Researcher: The target is a PqqD family protein from Lactobacillus.

Target sequence: MNFNSKLIKNPMYKIRSFNDQKYLFSSTKAYKINQTAAFVWDELSKSPTYDKLYTALIEEYKNTDQKILRDDLEALINTYIKIGAVMALGD

Starting antibody Fv, numbered sequentially along each chain: VH: QVQLVQSGAEVKKPGASVKVSCKASGYTFTNYFMGWFRQAPGQGLEWIGDIDPEDGDTNYNEIFKGKATMTADTSTNTAYMELSSLRSEDTAVYYCSRRKYGITFKYWGQGTLVTVSS VL: DIQMTQRPDSLSASVGDRVTMSCKSSQSLRVSGENVNLLTWYQQKPGQPPKLLIYWASRRASGVPDRFSGSGSGTDFTFTISSLQPEDIATYYCQNTYTDITTFGQGTKVEIK

The predicted pose of the binder on its target:
Amino acid sequence: MNFNSKLIKNPMYKIRSFNDQKYLFSSTKAYKINQTAAFVWDELSKSPTYDKLYTALIEEYKNTDQKILRDDLEALINTYIKIGAVMALGD
Amino acid sequence: QVQLVQSGAEVKKPGASVKVSCKASGYTFTNYFMGWFRQAPGQGLEWIGDIDPEDGDTNYNEIFKGKATMTADTSTNTAYMELSSLRSEDTAVYYCSRRKYGITFKYWGQGTLVTVSS
Amino acid sequence: DIQMTQRPDSLSASVGDRVTMSCKSSQSLRVSGENVNLLTWYQQKPGQPPKLLIYWASRRASGVPDRFSGSGSGTDFTFTISSLQPEDIATYYCQNTYTDITTFGQGTKVEIK
Repeated sequence: MNFNSKLIKNPMYKIRSFNDQKYLFSSTKAYKINQTAAFVWDELSKSPTYDKLYTALIEEYKNTDQKILRDDLEALINTYIKIGAVMALGD
Repeated sequence: QVQLVQSGAEVKKPGASVKVSCKASGYTFTNYFMGWFRQAPGQGLEWIGDIDPEDGDTNYNEIFKGKATMTADTSTNTAYMELSSLRSEDTAVYYCSRRKYGITFKYWGQGTLVTVSS
Repeated sequence: DIQMTQRPDSLSASVGDRVTMSCKSSQSLRVSGENVNLLTWYQQKPGQPPKLLIYWASRRASGVPDRFSGSGSGTDFTFTISSLQPEDIATYYCQNTYTDITTFGQGTKVEIK
């Protein structure tokens, strides 16, 4: 993961809730997401670098081991990139 | 090196089915969607759909729903696209291409000619 | 679906000429708040798969010669070959990559006089 890459949301993806479950919708698919994934999605509205996103995550989840948060964030962002929800701009 | 190697040309009669394969190498097969495209003789490119090899999830172009069926086999790193109820207008070159949003379709298979004739 | 319209359908030019062609989309391909447009240009020679030249409207893929460039924003895009070479005989396609449902223009065929 290039930590200096700017992360941009694909405008075709949106979050919706049904029956207390959050989903990330594209034009053709819905993906179940947890509260942490939804928090990260909201922070992506700022088009942050990975480092800025990580900083926001550790502030929100102060009671979780930082290594766990880093590994989970990297896995989440890689998934978002794979499904086309997020694009990484290299710098 | 990323490579996508497709199965050979096929000649079929109307009403038959054909299954085209696309063997991937040089990357982690489950990390990228595989797209499928059609190009009729002298025509432009059409997107058929794509498949996530990790879980088999698919997106189809509406005009190919019921016509094309995409599958993937992670044990052989091979994606498949099957066309049913072939008609003469299905005569085309069919391509696979690895899909990643943001750059989209850099790596392509060599194409598979499917000819449908009486 | 986003419709992609290319002009001209074909053109003929001499070696060394500057060649331009246009691609118009039925909807904006611009990522809101960013200078990113999700439009791709390909070169396709007879009997070959498409070759990626330009992504995000203006970024050259690795190994693509400097004479190939792309520009434009929103719905109006231009592809340019600054000095046409004999090996540039091909059909050029634009592609919308804004949605999961990707669509191509009909192509612009480039020939040498």

Modeller: Every structure and effect on binding here is a computed estimate, presumably reasonable but not measured.

Researcher: The first mutant changes heavy asparagine 31 to glutamine and light valine 36 to isoleucine. What happens?

Modeller: Heavy Asn31 grazes target Lys82, and light Val36 grazes target Ile8 and Leu89. The pair is expected to hurt, so the starting design remains the parent sequence. The mutant has no reliable pose, which leaves the cause open.

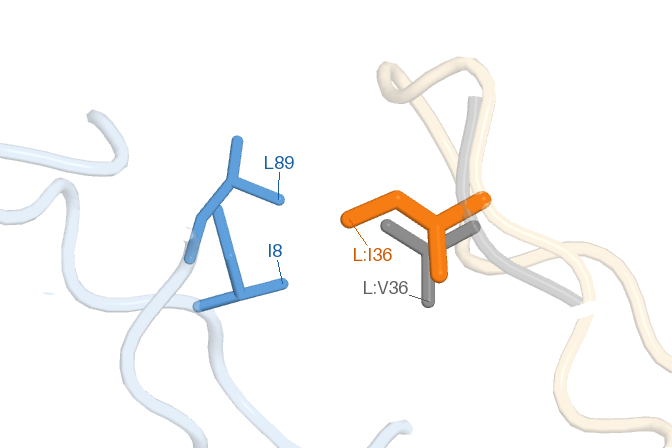
Light valine 36 to isoleucine, with the old side chain gray, the new one orange, and target Ile8 and Leu89 blue. These views use one predicted model apiece and draw its polar contacts as dashes; the text follows the consensus of the predictions, so the two can differ.

Researcher: What about heavy aspartate 52 to serine?

Modeller: Asp52, in CDR-H2, forms a salt bridge with target Lys82. Predicted affinity decreases, and aspartate stays. The new contacts are uncertain, but a neutral serine presumably cannot replace the charge pairing.

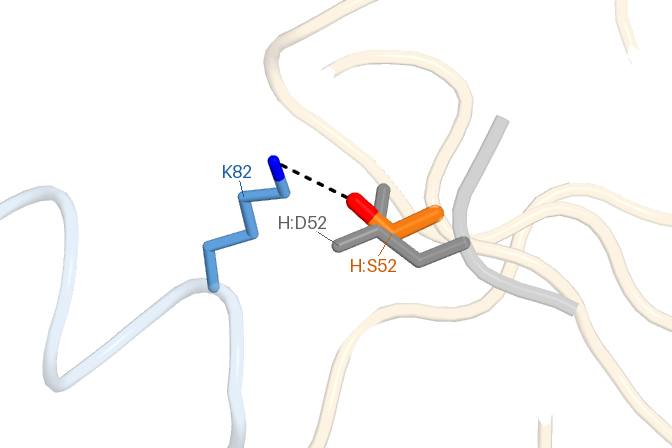
Heavy aspartate 52 to serine, with target Lys82.

Researcher: And heavy asparagine 59 to threonine?

Modeller: Asn59, in the same loop, hydrogen-bonds to target Thr28 and rests against target Lys29. This mutant is superior by the score and becomes the parent sequence. Threonine reverses the arrangement, packing against Thr28 and bonding to Lys29. Light Asp100 also gains hydrogen bonds to target Ser27 and the Thr28 backbone, and packs against Thr28. Threonine's compact pairing of methyl and hydroxyl may let this target loop settle against both chains.

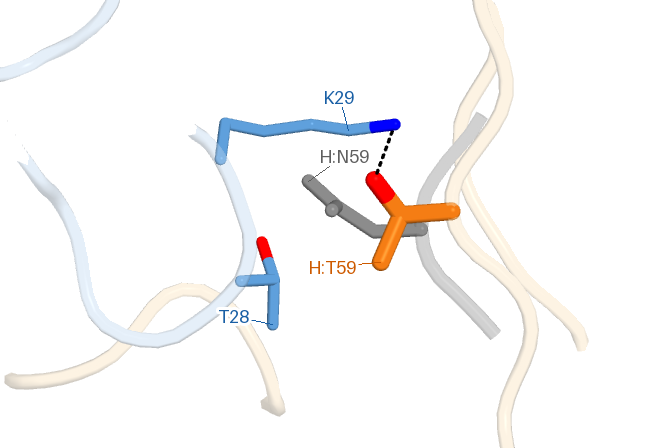
Heavy asparagine 59 to threonine, with target Thr28 and Lys29.

Researcher: How does heavy aspartate 52 to glutamine fare?

Modeller: It replaces the acid paired with target Lys82. The result is a predicted loss, so it is dropped. Glutamine only brushes the lysine, while target Met12 trades contact with light Tyr98 for light Asp100. As with serine, polarity alone seems a poor substitute for the salt bridge.

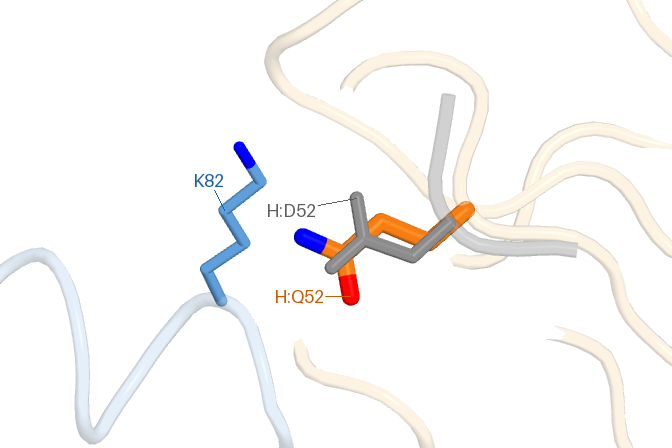
Heavy aspartate 52 to glutamine, with target Lys82.

Researcher: Take heavy asparagine 31 to aspartate together with heavy isoleucine 103 to arginine.

Modeller: Asn31 skims target Lys82, and Ile103, in CDR-H3, has no consistent target contact. Predicted affinity increases, and both mutations are carried forward. Asp31 still only skims Lys82, but Arg103 hydrogen-bonds to target Tyr13 and the Ile83 backbone. Heavy Arg99 gains a bond to the target Lys82 backbone, and light Val36 and Trp56 gain packing against target Leu89 and Met87 respectively, while heavy Tyr101 leaves target Gly84. Arginine's reach and hydrogen-bond donors offer a plausible explanation, though this mutant cannot separate the two mutations.

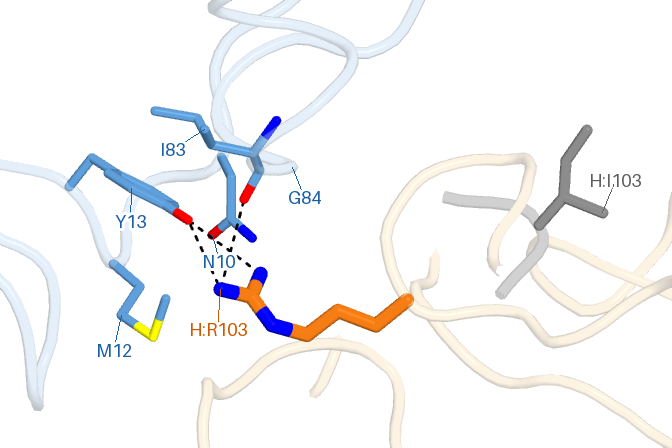
Heavy isoleucine 103 to arginine, with the old binder laid onto the new pose near target Asn10, Met12, Tyr13, Ile83 and Gly84.

Researcher: What does light valine 31 to tyrosine do?

Modeller: Val31, in CDR-L1, lies against target Ile8 and Pro11. The mutant is inferior by the score, so valine stays. Tyrosine keeps both contacts and adds target Lys9, and heavy Tyr101 reaches target Asp91. These added contacts do not explain the loss.

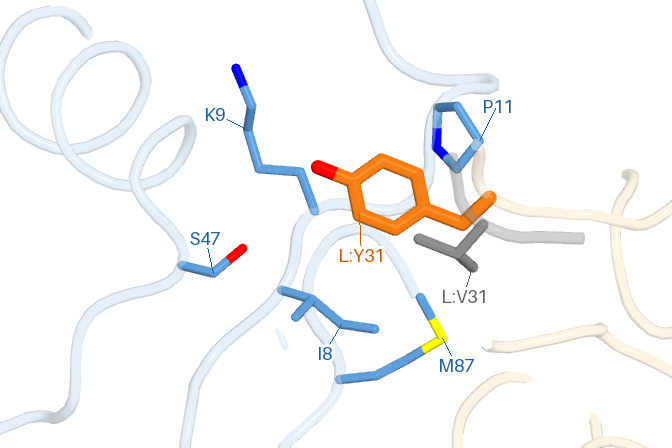
Light valine 31 to tyrosine, with target Ile8, Lys9, Pro11, Ser47 and Met87.

Researcher: Consider heavy phenylalanine 33 to asparagine with light aspartate 100 to proline.

Modeller: Heavy Phe33 leans on target Lys82 and Ile83. Light Asp100, in CDR-L3, hydrogen-bonds to target Ser26, Ser27 and Thr28, including the backbone of the latter two. The predicted loss is large, and neither mutation is kept. No dependable pose emerges. Proline lacks the carboxylate for that network and may distort the loop, but the change at heavy 33 could also contribute.

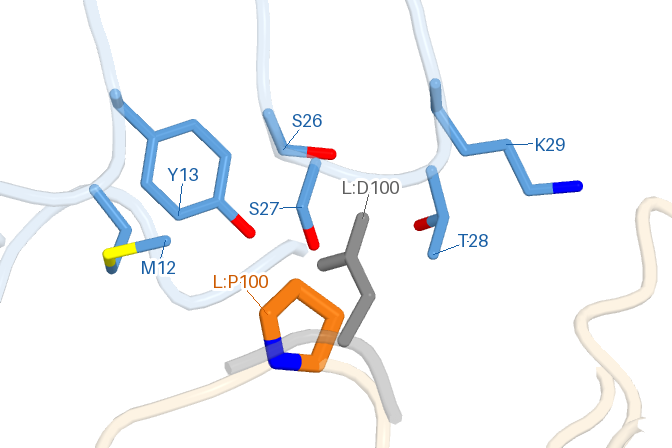
Light aspartate 100 to proline, with target Met12, Tyr13 and Ser26 through Lys29.

Researcher: And light tryptophan 56 to methionine?

Modeller: Trp56, in CDR-L2, covers Met87, Ala88 and Leu89 on a target strand. This mutation is expected to hurt and is set aside. Methionine retains Met87 and Leu89 but misses Ala88, and heavy Thr59 loses its bond to target Lys29. A broad, rigid ring probably covers this hydrophobic stretch better than a thin, flexible chain.

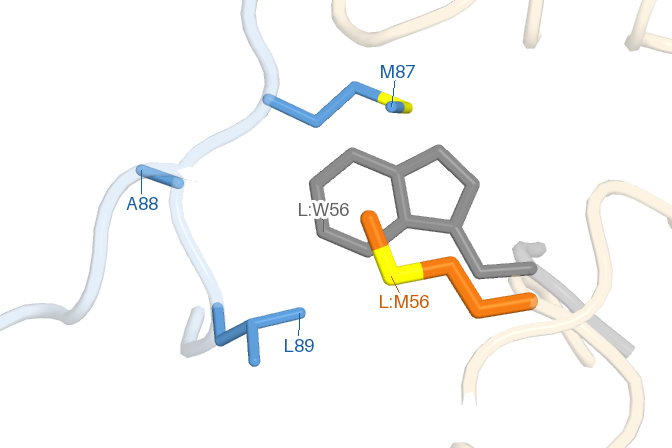
Light tryptophan 56 to methionine, with target Met87, Ala88 and Leu89.

Researcher: What about heavy phenylalanine 33 to isoleucine plus heavy threonine 59 to asparagine?

Modeller: Phe33 contacts target Lys82 and Ile83, while Thr59 bonds to target Lys29. Predicted affinity is about unchanged, and the parent sequence stands. Ile33 packs against Lys82 alone, and Asn59 resumes its bond to target Thr28 and its packing against Lys29. The mutations could both be neutral, or they could cancel.

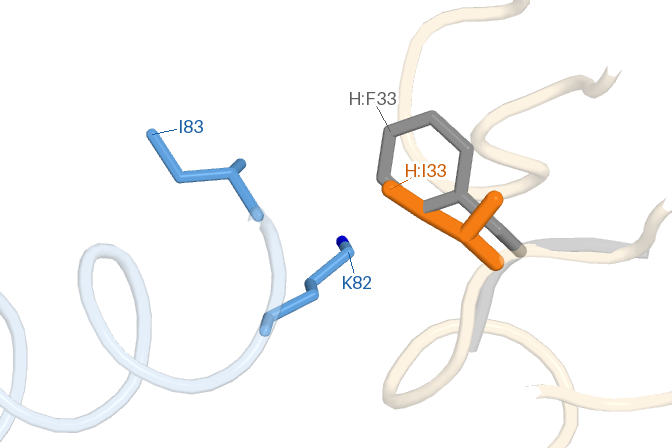
Heavy phenylalanine 33 to isoleucine, with target Lys82 and Ile83.

Researcher: And heavy phenylalanine 33 to isoleucine alone?

Modeller: Again, the CDR-H1 ring starts against target Lys82 and Ile83. This is a predicted gain, and Ile33 joins the parent sequence. Isoleucine makes only glancing contact with either residue, so the contacts do not account for it, though a smaller side chain might ease crowding. The comparison suggests that heavy Asn59 offset this benefit in the previous mutant.

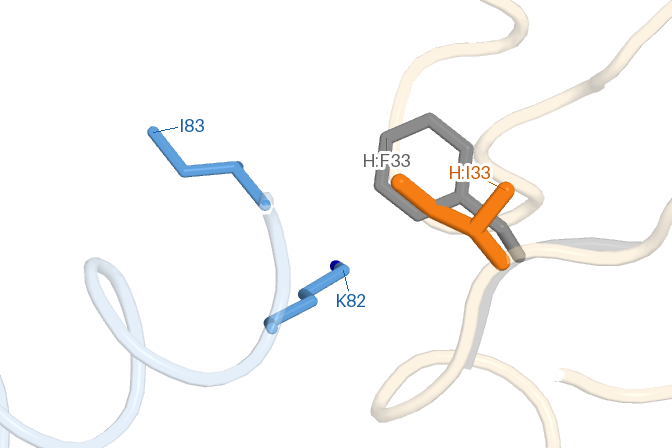
Heavy phenylalanine 33 to isoleucine, beside target Lys82 and Ile83.

Researcher: What follows from heavy aspartate 52 to histidine?

Modeller: Asp52 still pairs with target Lys82. Predicted affinity decreases sharply, and aspartate is retained. Histidine merely grazes target Tyr31 and Ile83, and heavy Thr59 loses its bond to target Lys29. A bulky, mostly neutral ring seems unable to serve as the lysine's partner.

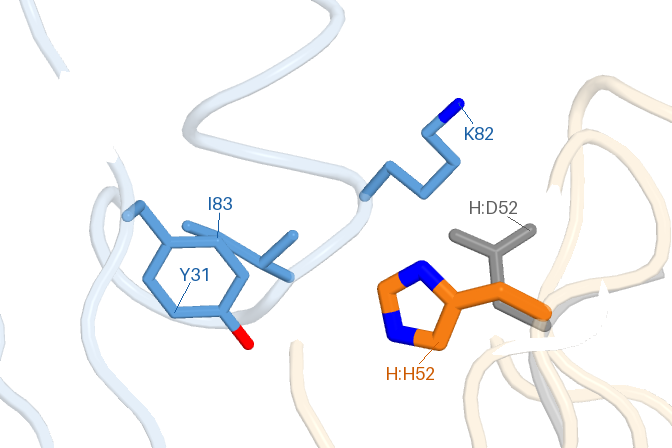
Heavy aspartate 52 to histidine, with target Tyr31, Lys82 and Ile83.

Researcher: How about heavy aspartate 57 to valine?

Modeller: Asp57, in CDR-H2, makes a salt bridge with target Lys29. Valine is inferior by the score and is not adopted. It still lies against the lysine, but the charge pair is gone, as is the backbone hydrogen bond from heavy Thr58 to Lys29. Nonpolar contact apparently does not make up for them.

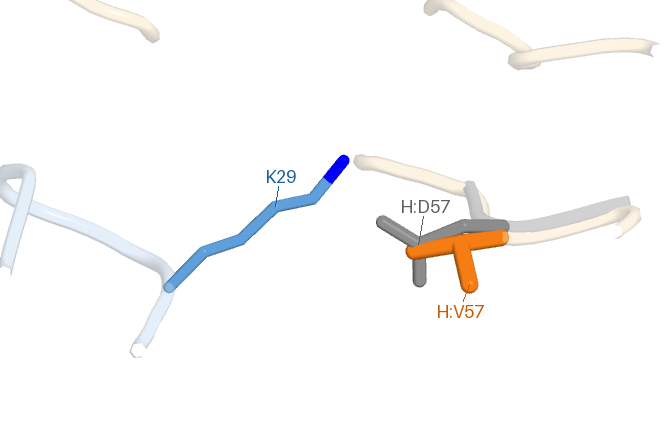
Heavy aspartate 57 to valine, with target Lys29.

Researcher: Take light glutamate 34 to phenylalanine with light aspartate 100 to glycine.

Modeller: Glu34, in CDR-L1, has a salt bridge to target Lys6, packing against Ile8 and a hydrogen bond to Ser47. Light Asp100 bonds to target Ser26 through Thr28 and touches Met12. Together the mutations are expected to hurt badly, and both are discarded. The complex cannot be placed with confidence. Removing two polar anchors is the likely cause, with each one's share unknown.

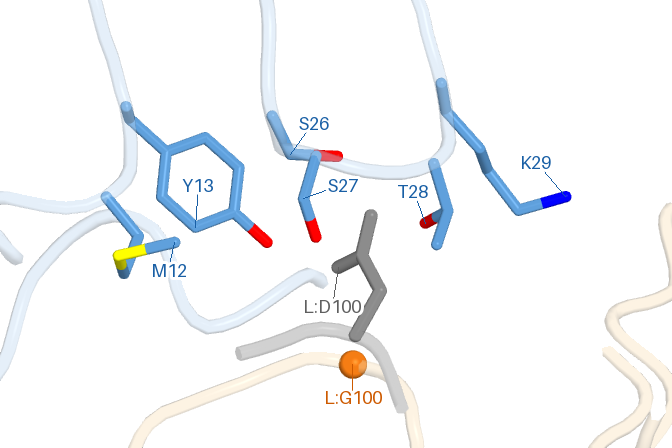
Light aspartate 100 to glycine, with target Met12, Tyr13 and Ser26 through Lys29.

Researcher: What does heavy aspartate 52 to glutamate do?

Modeller: It lengthens the partner of target Lys82 by one carbon and keeps the charge. The mutant is far inferior by the score, so Asp52 stays. Glutamate loses the salt bridge and only brushes target Ile83. Alongside serine, glutamine and histidine, this suggests that the site needs both negative charge and aspartate's short reach.

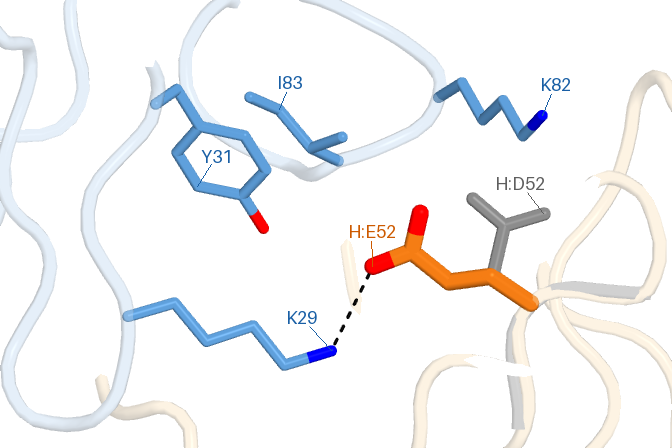
Heavy aspartate 52 to glutamate, with target Lys29, Tyr31, Lys82 and Ile83.

Researcher: And heavy threonine 59 to asparagine with light leucine 38 to alanine?

Modeller: Heavy Thr59 rests on target Thr28 and bonds to Lys29, while light Leu38 meets target Met87. Predicted affinity decreases greatly, and neither is kept. Asn59 bonds to Thr28, and Ala38 scarcely reaches Met87, which light Val31 now contacts. Light Glu34 loses target Ile8 and Ser47, and heavy Arg99 loses its bond to the target Ile83 backbone. Lost hydrophobic cover may add to the cost of asparagine seen earlier, but the alanine is not isolated here.

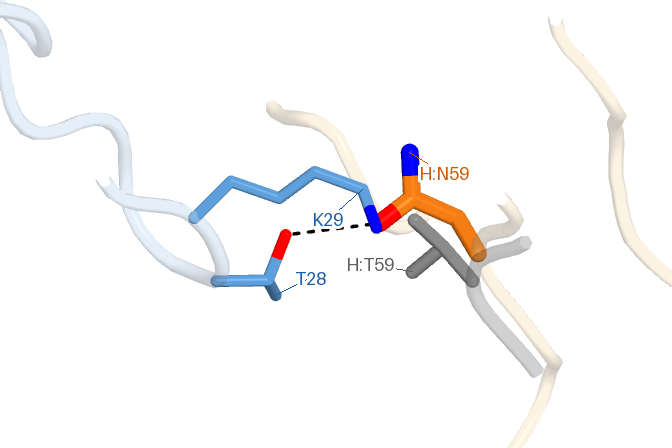
Heavy threonine 59 to asparagine, with target Thr28 and Lys29.

Researcher: How does heavy arginine 103 to glutamine fare?

Modeller: Arg103 hydrogen-bonds to target Tyr13 and the Ile83 backbone. The change brings a predicted loss, so arginine remains. Glutamine makes neither bond and just skims target Met12 and Ile83, and the bond from heavy Thr59 to target Lys29 also goes. This supports a contribution from arginine itself, probably through its length and donor groups.

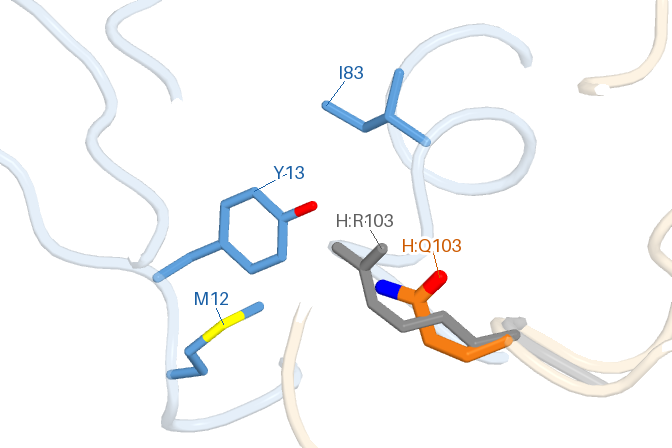
Heavy arginine 103 to glutamine, with target Met12, Tyr13 and Ile83.

Researcher: What about light arginine 30 to serine?

Modeller: Arg30, in CDR-L1, has only marginal contact with target Pro11. The mutant is about level by the score, leaving the parent sequence in place. Serine is equally marginal. Light Asp100 gains a backbone hydrogen bond to target Ser27, while it and light Thr99 lose target Met12. Position 30 seems too peripheral to matter much.

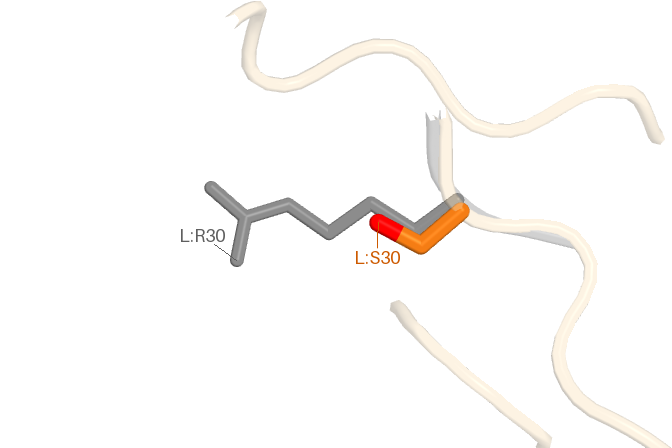
Light arginine 30 to serine, with no target residue close enough to be drawn.

Researcher: And heavy aspartate 52 to glutamate with light threonine 97 to serine?

Modeller: Heavy Asp52 pairs with target Lys82, and light Thr97 grazes target Asn10. A large predicted loss follows, and neither is adopted. Glu52 forms a salt bridge with target Lys29 instead, and Ser97 has no lasting contact. Glutamate alone is already very costly, so abandoning Lys82 is the likely reason.

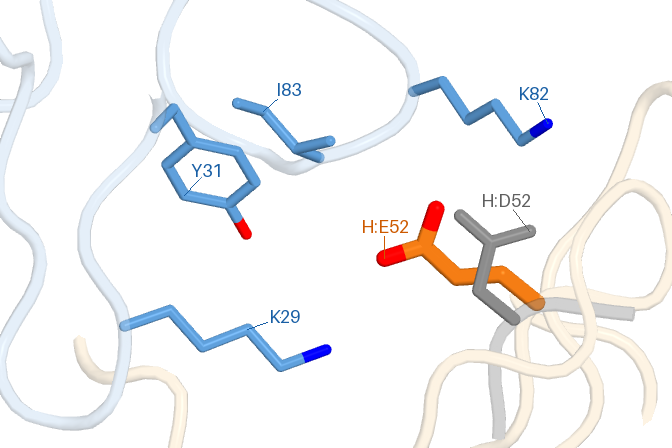
Heavy aspartate 52 to glutamate, beside target Lys29, Tyr31, Lys82 and Ile83.

Researcher: Which design is best overall?

Modeller: It carries four heavy mutations: asparagine 31 to aspartate, phenylalanine 33 to isoleucine, asparagine 59 to threonine and isoleucine 103 to arginine. It is far superior to the start by the score, with a confidently predicted interface.

Final sequence: VH: QVQLVQSGAEVKKPGASVKVSCKASGYTFTDYIMGWFRQAPGQGLEWIGDIDPEDGDTTYNEIFKGKATMTADTSTNTAYMELSSLRSEDTAVYYCSRRKYGRTFKYWGQGTLVTVSS VL: DIQMTQRPDSLSASVGDRVTMSCKSSQSLRVSGENVNLLTWYQQKPGQPPKLLIYWASRRASGVPDRFSGSGSGTDFTFTISSLQPEDIATYYCQNTYTDITTFGQGTKVEIK

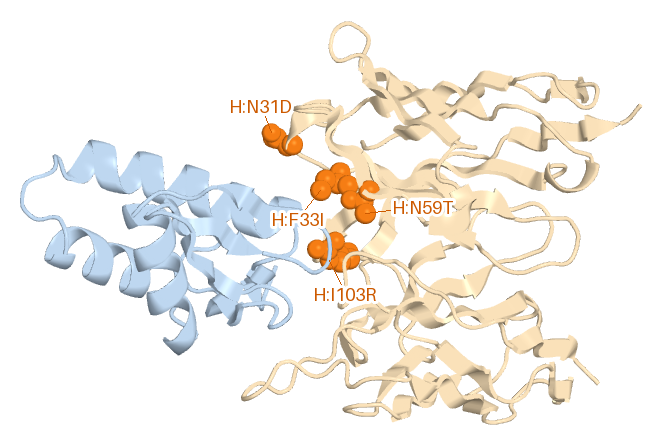
The whole final complex, with the target pale blue, the binder pale orange and side chains that differ from the start as orange spheres.

Researcher: What does this target want from a binder?

Modeller: The predictions favor acids facing its lysines: heavy Asp52 and Glu54 at target Lys82, heavy Asp57 at target Lys29, and light Glu34 at target Lys6. They favor short hydrogen-bonding side chains, light Asp100 and heavy Thr59, along target Ser26 through Lys29, and a long donor, heavy Arg103, reaching target Tyr13 and the Ile83 backbone. Light Trp56 and Leu38 supply hydrophobic cover around target Met87, although the evidence for light 34, 38 and 100 comes only from paired mutations.

They argue against replacing heavy Asp52, even with glutamate, and against trading heavy Asp57 for a nonpolar residue or light Trp56 for a slimmer one. More contact need not raise predicted affinity: at heavy 33 and light 31, the predictions favor compact, branched side chains over the aromatic rings tried.